# Side-chain swaps in a nanobody against a bacterial carrier domain-containing protein

The target is a bacterial carrier domain-containing protein.

Target sequence: MDKAEIVSAVKEQVIVIAKQLGMDASGLNADDIIPATGLLDSAGLMQLIAWYEDFYEIPLSQEEINIDNLGTLDAMACFVLKRKGL

Starting nanobody, numbered sequentially rather than by an antibody scheme: EVQLVESGGGVVQPGGSLRLSCAASGFTISDYFMYWYRQAAGIERELIASIRSERSTNYVKSVKGRFTISRDNSENTMYLQMNSLRAEDTGLYYCAKVAIVIDRRTFDFRLEVDYWGQGTLVTVSS

Co-folded model of the target and the binder:
Amino acid sequence: MDKAEIVSAVKEQVIVIAKQLGMDASGLNADDIIPATGLLDSAGLMQLIAWYEDFYEIPLSQEEINIDNLGTLDAMACFVLKRKGL
Amino acid sequence: EVQLVESGGGVVQPGGSLRLSCAASGFTISDYFMYWYRQAAGIERELIASIRSERSTNYVKSVKGRFTISRDNSENTMYLQMNSLRAEDTGLYYCAKVAIVIDRRTFDFRLEVDYWGQGTLVTVSS
């Protein structure tokens, strides 16, 4: 898997979760700070992180759950690649 | 009003089993991360198991393979199945609702325990 595939997959999940909240995330850019966009609330962000952890099979410590690792689509793609040694 | 009510604690022989329950009200359990902590006498509460989704569960080394965390979303209840219990498992067991806290200025975020249950006592002794 490569970065572009992960960005696309994570964005699709953001779109799904945001739609449940009445939001349209189709315009989300890979470097947008997700919590700053207002597209997801706290519960929505938790759902995204739970999906991400499960889908990529990468257990996250509490300290790893932060904006630097998971705050943008790019960051989330880079983090999973790094954890998998790719 | 958010409430977490633990039950199922008791006295059991070494090698025995117990199943703890955490009945939640005031929120939907599947929207949040749910954790089990335990507290032995004279020490801080320690995280022992977490469930973040149906397939996203984690355990500390001392309980891995013996304890299983799960939840029933239709009953809004989390469980901890404890098998092969040992004397060192004795303690007060708490369920916790865990939420992401987002800083409004920087948008950084972290996990915090939002609400604690009252605890249920597990005693493993012969």
């Amino acid at each position: 898997m490569d970065k572009a595939e992960i960005v696309s997959a994570v964005k699709e999940q953001v779109i799904v979760i945001a739609k449940q909240l009445g939001m349209d995330a189709s315009g989300l850019n890979a470097d947008d700070i997700i919590p700053a966009t207002g597209l997801l609330d706290s519960a929505g962000l938790m759902q995204l992180i739970a999906w991400y952890e499960d889908f990529y099979e990468i257990p996250l410590s509490q300290e790893e759950i932060n904006i630097d690792n998971l705050g943008t689509l790019d960051a989330m793609a880079c983090f999973v690649l790094k954890r998998k040694g790719l | 009003e958010v409430q977490l009510v633990e039950s199922g604690g008791g006295v059991v022989q070494p090698g025995g089993s117990l199943r703890l329950s955490c009945a939640a009200s005031g929120f939907t359990i599947s929207d949040y991360f749910m954790y089990w902590y335990r507290q032995a006498a004279g020490i801080e509460r320690e995280l022992i198991a977490s469930i973040r989704s149906e397939r996203s569960t984690n355990y500390v080394k001392s309980v891995k393979g013996r304890f299983t965390i799960s939840r029933d979303n239709s009953e809004n209840t989390m469980y901890l199945q404890m098998n092969s219990l040992r004397a060192e498992d004795t303690g007060l067991y708490y369920c916790a609702k865990v939420a992401i806290v987002i800083d409004r200025r920087t948008f950084d975020f972290r996990l915090e325990v939002d609400y604690w249950g009252q605890g249920t006592l597990v005693t493993v002794s012969s």

Every structure and binding outcome here is a computed prediction, not a measurement.

## CDR2 and the region around target Glu53

Step 1 is Asn58Leu, in CDR2 of the nanobody, where the asparagine only grazes target Glu53 and Pro59. The swap is predicted to be neutral, so the starting design remains the current lead. Leucine settles against target Pro59, but this small nonpolar contact apparently adds little.

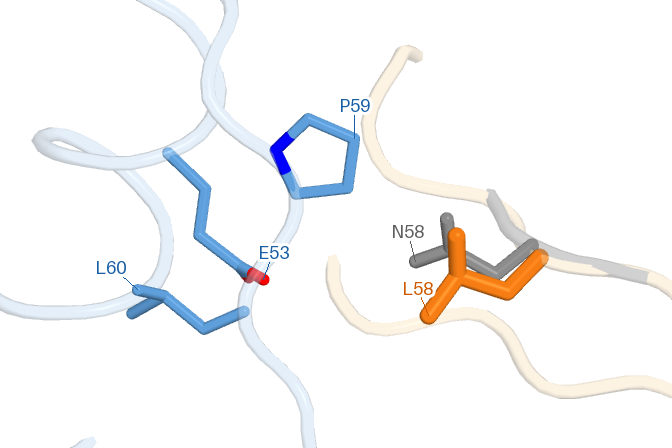
Asn58Leu, with the old side chain in gray, the new one in orange, and target Glu53, Pro59 and Leu60 in blue. Dashes in these pictures mark polar contacts in a single prediction; only those that persist from model to model count as bonds in the text.

Step 2, Arg52Thr, changes a CDR2 arginine that forms a salt bridge with target Glu53 and a hydrogen bond to the backbone of target Leu60. It is predicted to be strongly deleterious and is dropped. The variant cannot be placed on the target with confidence. Threonine is short and uncharged, so it probably cannot link the target's helix and neighboring loop as arginine does.

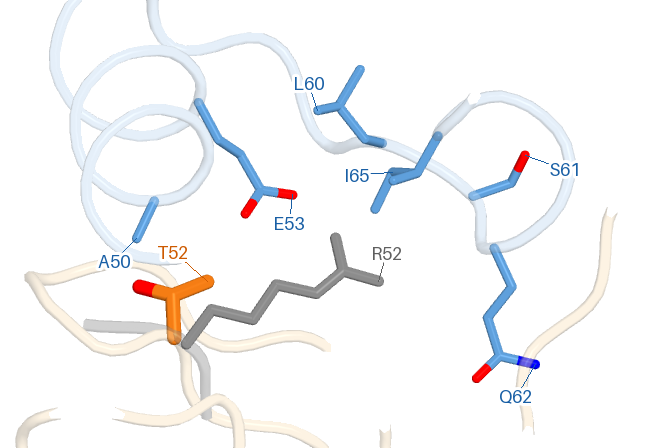
Arg52Thr, laid onto the earlier design's pose, near target Glu53, Leu60 and Gln62.

## CDR3 and the region around target Ile67 and Pro35

Step 3 is Asp108Gly, in CDR3. The aspartate rests against target Ile67 and hydrogen bonds to its backbone. This swap is predicted to be deleterious, and Asp108 stays. Glycine loses the hydrogen bond and hardly reaches target Ile67, while binder Phe109 loses target Gly71. Added flexibility may loosen the loop, and new packing between binder Ser56 and target Glu53 does not compensate.

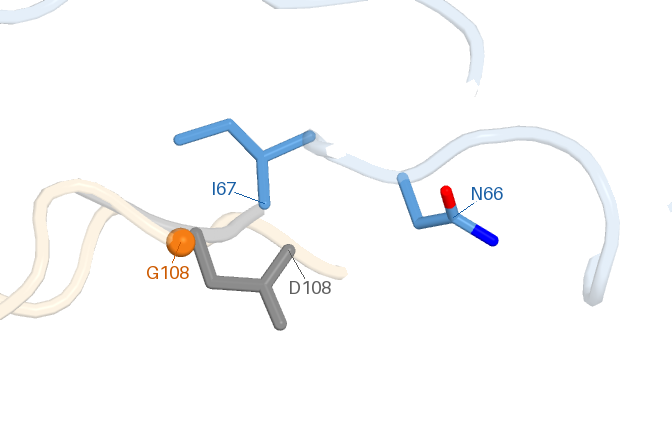
Asp108Gly beside target Asn66 and Ile67.

Step 4, Phe107Tyr, adds a hydroxyl to a CDR3 ring that lies against target Pro35 and Ala36. Predicted to be beneficial, the swap becomes part of the current lead. Tyrosine touches the same residues, so the contacts do not explain the gain. Its polar tip may simply suit the surroundings better while the ring preserves the packing.

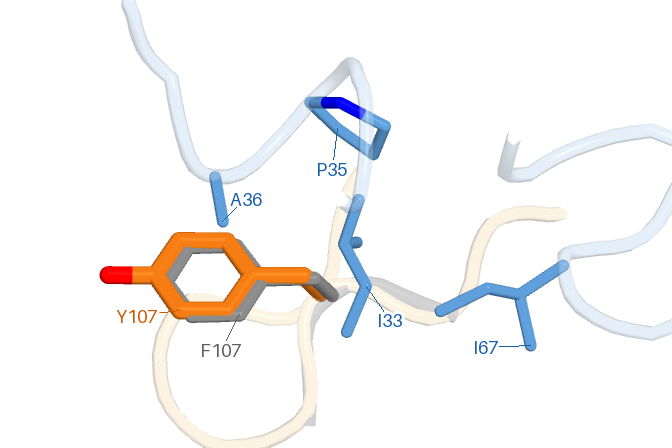
Phe107Tyr with target Ile33, Pro35, Ala36 and Ile67.

## Arg52 and the binder's aromatic side chains

Step 5 applies Arg52Thr to the current lead, which now carries Tyr107. The arginine still pairs with target Glu53 and bonds to the backbone of target Leu60. Again the swap is predicted to be strongly deleterious and is discarded. No reliable binding arrangement emerges, which suggests that the gain in CDR3 cannot replace these polar links.

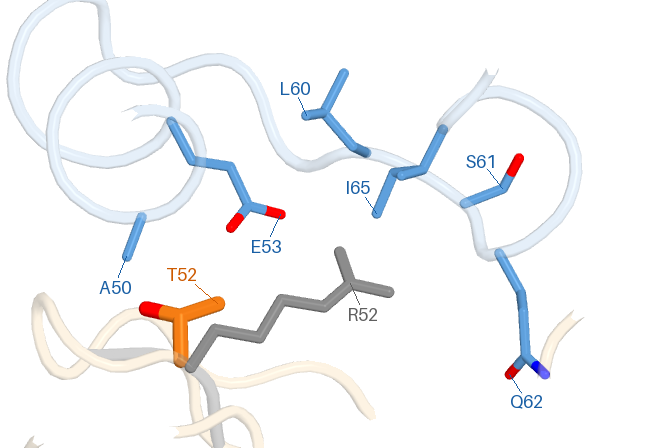
Arg52Thr, superimposed on the earlier design's pose, with target Glu53, Leu60 and Ile65.

Step 6 combines two swaps, Phe33Trp/Tyr107Leu. Binder Phe33, in CDR1, touches target Met46, and Tyr107 covers target Pro35 and Ala36. Together they are predicted to be strongly deleterious, and neither is kept.

Tryptophan bonds to the backbone of target Met46 and contacts target Met46, Ile49 and Ile65, while leucine trades target Pro35 for Ile33. Elsewhere, binder Tyr32 loses target Met46 and binder Asp108 loses its hydrogen bond. Extra contacts at one position evidently do not guarantee a better design, though this step cannot divide the blame between the swaps.

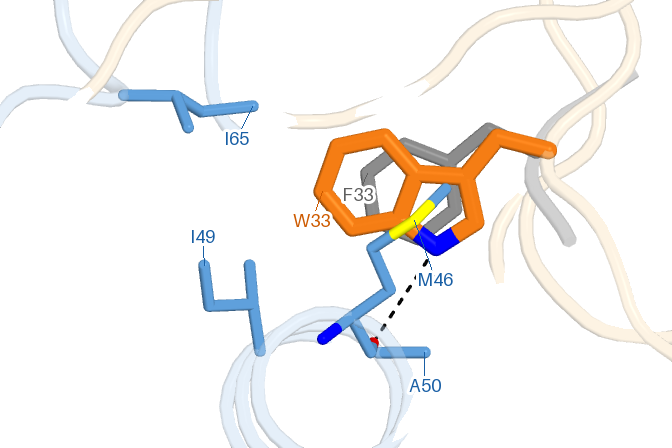
Phe33Trp among target Met46, Ile49, Ala50 and Ile65.

Step 7, Tyr107Met, puts a flexible chain in place of the ring on target Pro35 and Ala36. The effect is predicted to be strongly deleterious, so the tyrosine remains. Methionine holds only target Ala36, and binder Phe109 slips away from target Leu45 and Leu70. New contacts from binder Tyr35, Arg55 and Val98 do not offset this. The ring at position 107 may help to position the nearby part of CDR3.

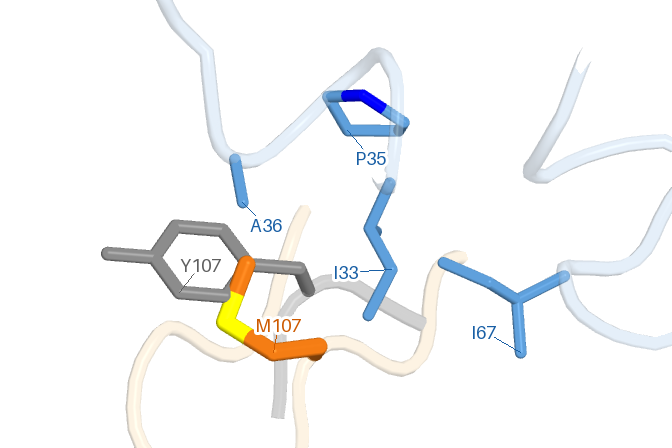
Tyr107Met facing target Ile33, Pro35 and Ala36.

Step 8 is Phe109Tyr. This CDR3 phenylalanine nestles among target Pro35, Leu45, Ile65, Asn66, Ile67, Leu70 and Gly71. Adding the hydroxyl is predicted to be deleterious, and the current lead is unchanged. Tyrosine gains a hydrogen bond to the backbone of target Leu70 but gives up target Ile67 and Gly71. In this largely nonpolar pocket, the bond probably does not repay the cost of accommodating a hydroxyl. The same swap was favored at position 107, which shows how much the setting matters.

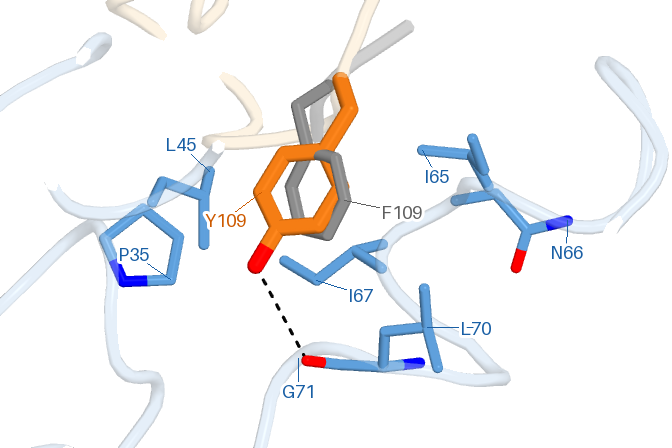
Phe109Tyr surrounded by target Pro35, Leu45, Ile65, Ile67, Leu70 and Gly71.

## The target helix from Ser42 to Asp54 and its flanks

Step 9 is Asn58Gln/Ile100Val. In the current lead, Asn58 just brushes target Pro59 and Leu60. Binder Ile100, in CDR3, lies against target Leu45 and Met46, and its backbone bonds to target Ser42. The pair is predicted to be beneficial, and both swaps are carried forward.

Valine preserves the contacts of isoleucine. Glutamine, one methylene longer than asparagine, rests on target Pro59 and hydrogen bonds to target Glu53 and the backbone of target Leu60. These bonds are a plausible source of the gain, since leucine reached the same proline without benefit, but neither swap is tested alone.

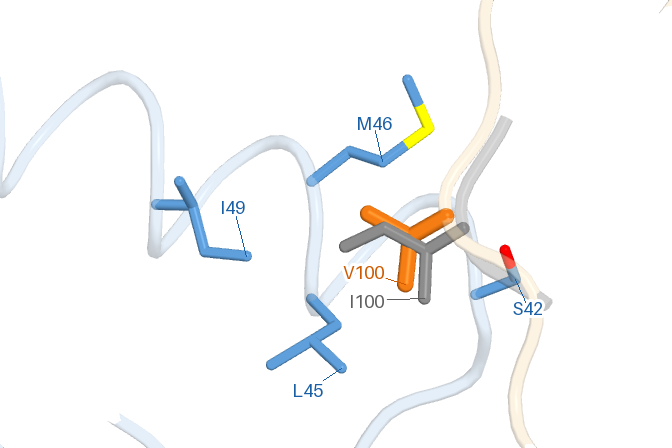
Ile100Val against target Ser42, Leu45, Met46 and Ile49.

Step 10 tries Tyr107Leu by itself, replacing the ring that meets target Pro35 and Ala36. It is predicted to be strongly deleterious and is set aside. Leucine again contacts target Ile33 and Ala36 but misses Pro35, and binder Phe109 loses target Gly71. A branched side chain seems a poor substitute for a flat aromatic face against proline. This swap could account for the result of step 6, leaving the effect of Phe33Trp unknown.

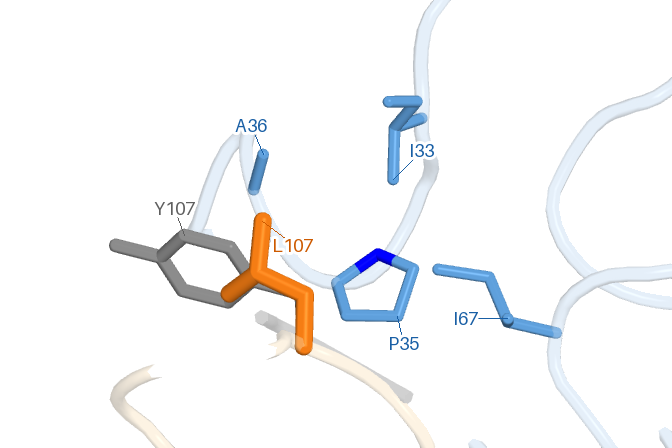
Tyr107Leu next to target Ile33, Pro35 and Ala36.

Step 11, Phe33Ser/Tyr35Phe, changes two CDR1 rings. Phe33 now contacts target Met46 and Ile49, while Tyr35 touches target Gln62 and hydrogen bonds to it. The combination is predicted to be strongly deleterious and goes no further. Its placement on the target is too uncertain to assign contacts. Serine removes a hydrophobic ring and phenylalanine removes a bonding hydroxyl, so either or both could be responsible.

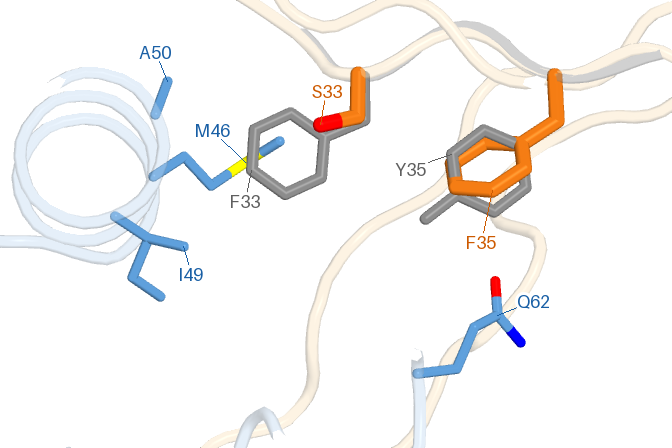
Phe33Ser/Tyr35Phe, laid onto the earlier design's pose, with target Met46, Ile49, Ala50 and Gln62.

Step 12 is Val98Gly, at the base of CDR3, where valine makes only glancing contact with target Met46. The swap is predicted to be strongly deleterious, and Val98 is retained. Glycine makes similarly faint contact, so the interface offers no direct explanation. Valine may brace the loop from within the nanobody, a role that flexible glycine would fill poorly.

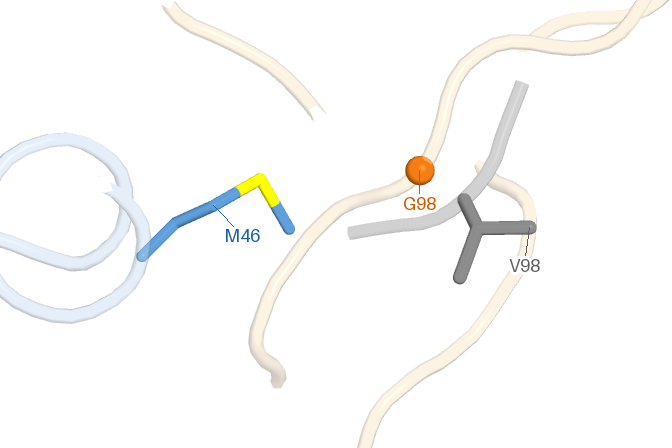
Val98Gly near target Met46.

In step 13, Leu111Ile moves the branch point of a CDR3 side chain that sits against target Gln62 and Ile65. The change is predicted to be neutral, and the current lead keeps its leucine. Isoleucine reaches the same residues, suggesting that this stretch of target loop accepts either shape.

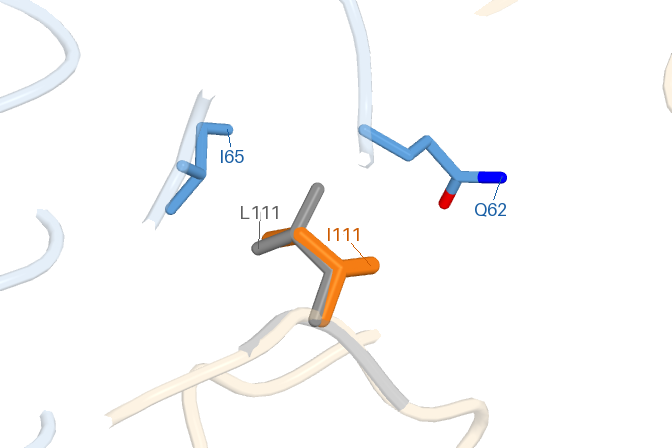
Leu111Ile alongside target Gln62 and Ile65.

Step 14, Tyr107Asp, places a short acidic side chain where the ring meets target Pro35 and Ala36. This is predicted to be deleterious and is not adopted. Aspartate touches only target Ala36. Every nonaromatic residue tried here loses the proline contact, yet aspartate costs less than leucine or methionine. The site may therefore be partly exposed to water, rewarding ring shape more than hydrophobicity alone.

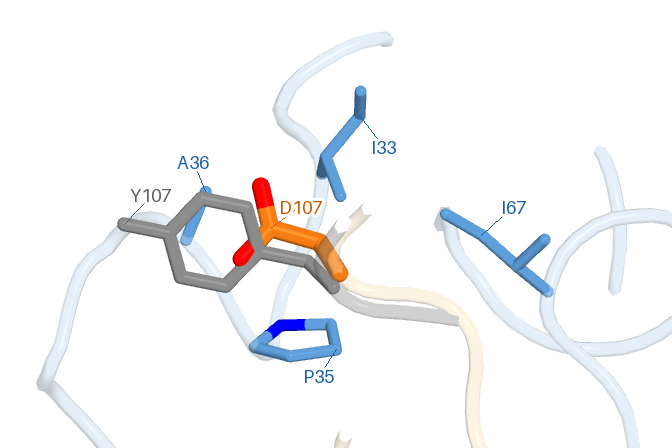
Tyr107Asp with target Ile33, Pro35 and Ala36.

## CDR1 and target Met46

Step 15 is Phe33Glu, at the ring that leans on target Met46 and Ile49. The swap is predicted to be strongly deleterious, so Phe33 stays. Glutamate keeps only target Met46. Binder Tyr32 shifts from target Met46 to Ala43, and binder Gln58 loses its bond to target Glu53, although binder Arg52 gains some packing. A charge probably fits badly against this nonpolar face of the helix and unsettles the surrounding contacts.

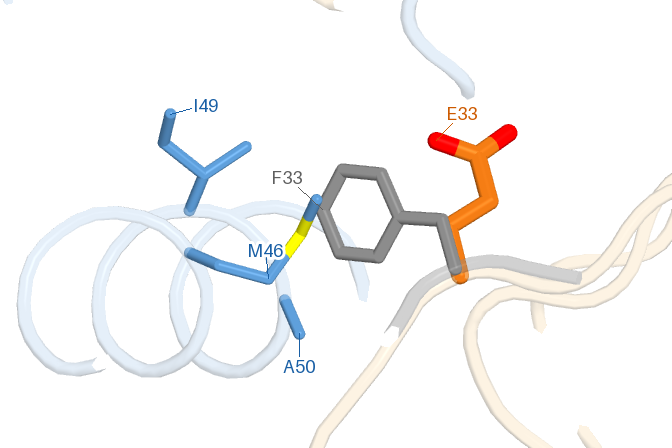
Phe33Glu opposite target Met46, Ile49 and Ala50.

Step 16, Tyr32Gln, changes the adjacent CDR1 ring, which also rests on target Met46. Predicted to be deleterious, it leaves the current lead as it is. Glutamine scarcely reaches the methionine, and binder Phe109 loses target Leu45. A broad ring likely covers the methionine better than a slender polar side chain can.

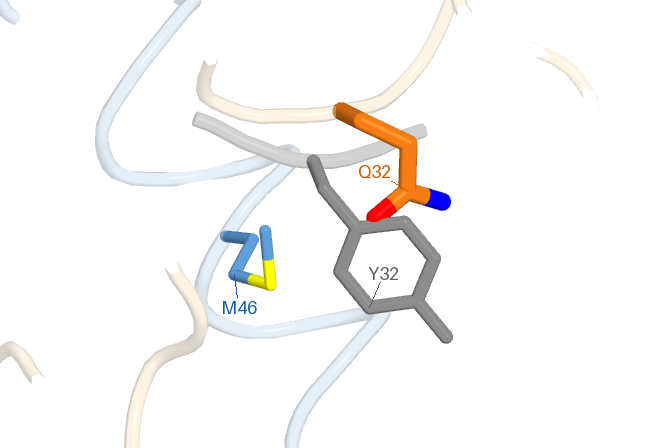
Tyr32Gln beside target Met46.

## The end of CDR3 and the CDR2 edge

Step 17 is Asp114Leu, near the end of CDR3, where the aspartate has no consistent contact with the target. The swap is predicted to be beneficial and joins the current lead. Leucine has no consistent target contact either. Elsewhere, binder Ala99 gains packing against target Met46, as does binder Ser56 against target Glu53. Binder Phe33 loses target Ile49, and binder Arg55 loses its packing against target Asp54 while keeping the salt bridge. The benefit appears to be indirect, perhaps through a change in how CDR3 sits.

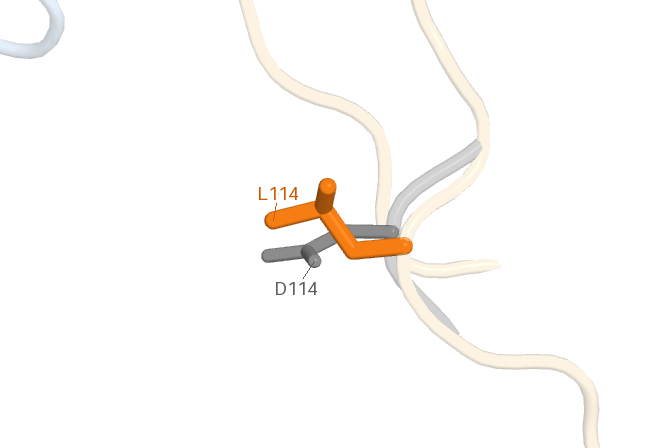
Asp114Leu, with no target residue close enough to be drawn.

Step 18 is Ser56Arg, in CDR2, where the serine touches target Glu53 and hydrogen bonds to it. Arginine here is predicted to be strongly deleterious and is rejected. It still touches that glutamate but bonds to its backbone instead, and binder Leu47 and Arg52 gain packing against target Gln62 and Glu53, respectively. The contacts do not readily explain so large a loss. Another long, positive side chain beside binder Arg52 and Arg55 may bring crowding or repulsion.

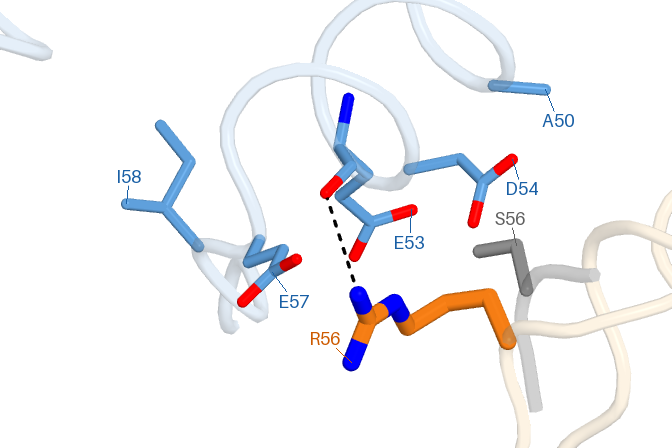
Ser56Arg near target Ala50, Glu53, Asp54 and Glu57.

## What this target wants from a binder

The best design is the one from step 17, carrying Asn58Gln/Ile100Val/Phe107Tyr/Asp114Leu. Together these swaps are predicted to be strongly beneficial relative to the start, and the interface is modelled with confidence.

Final sequence: EVQLVESGGGVVQPGGSLRLSCAASGFTISDYFMYWYRQAAGIERELIASIRSERSTQYVKSVKGRFTISRDNSENTMYLQMNSLRAEDTGLYYCAKVAVVIDRRTYDFRLEVLYWGQGTLVTVSS

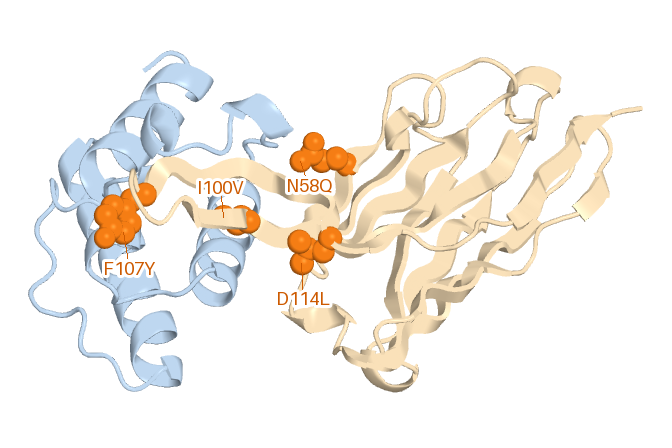
The whole final complex, with the target in pale blue, the binder in pale orange and the side chains that differ from the start as orange spheres.

The predictions favor aromatic side chains over the target's nonpolar surfaces. In CDR3, that means Phe109 in the pocket lined by target Pro35, Leu45, Ile65, Ile67 and Leu70, and Tyr107 against target Pro35 and Ala36. Between them, binder Asp108 bonds to the backbone of target Ile67. In CDR1, Tyr32 and Phe33 cover target Met46, while Tyr35 meets target Gln62. Branched aliphatic residues complete the packing, with valine at binder position 100 and either leucine or isoleucine at 111.

Around target Glu53, the predictions favor polar side chains of suitable reach: binder Arg52 for the salt bridge, a small Ser56 beside it, and Gln58, whose benefit is seen only together with Val100. Binder Arg55 pairs with target Asp54. Residues with little or no target contact also count, with valine preferred to glycine at binder position 98 and leucine to aspartate at 114.

The predictions disfavor replacing Arg52 with threonine, removing the ring at binder position 32 or 107, and putting a negative charge at 33. They also weigh against a hydroxyl on Phe109, glycine at 98 or 108, and arginine at 56. A new hydrogen bond or contact is not enough to expect stronger binding, especially when existing packing is lost along the way.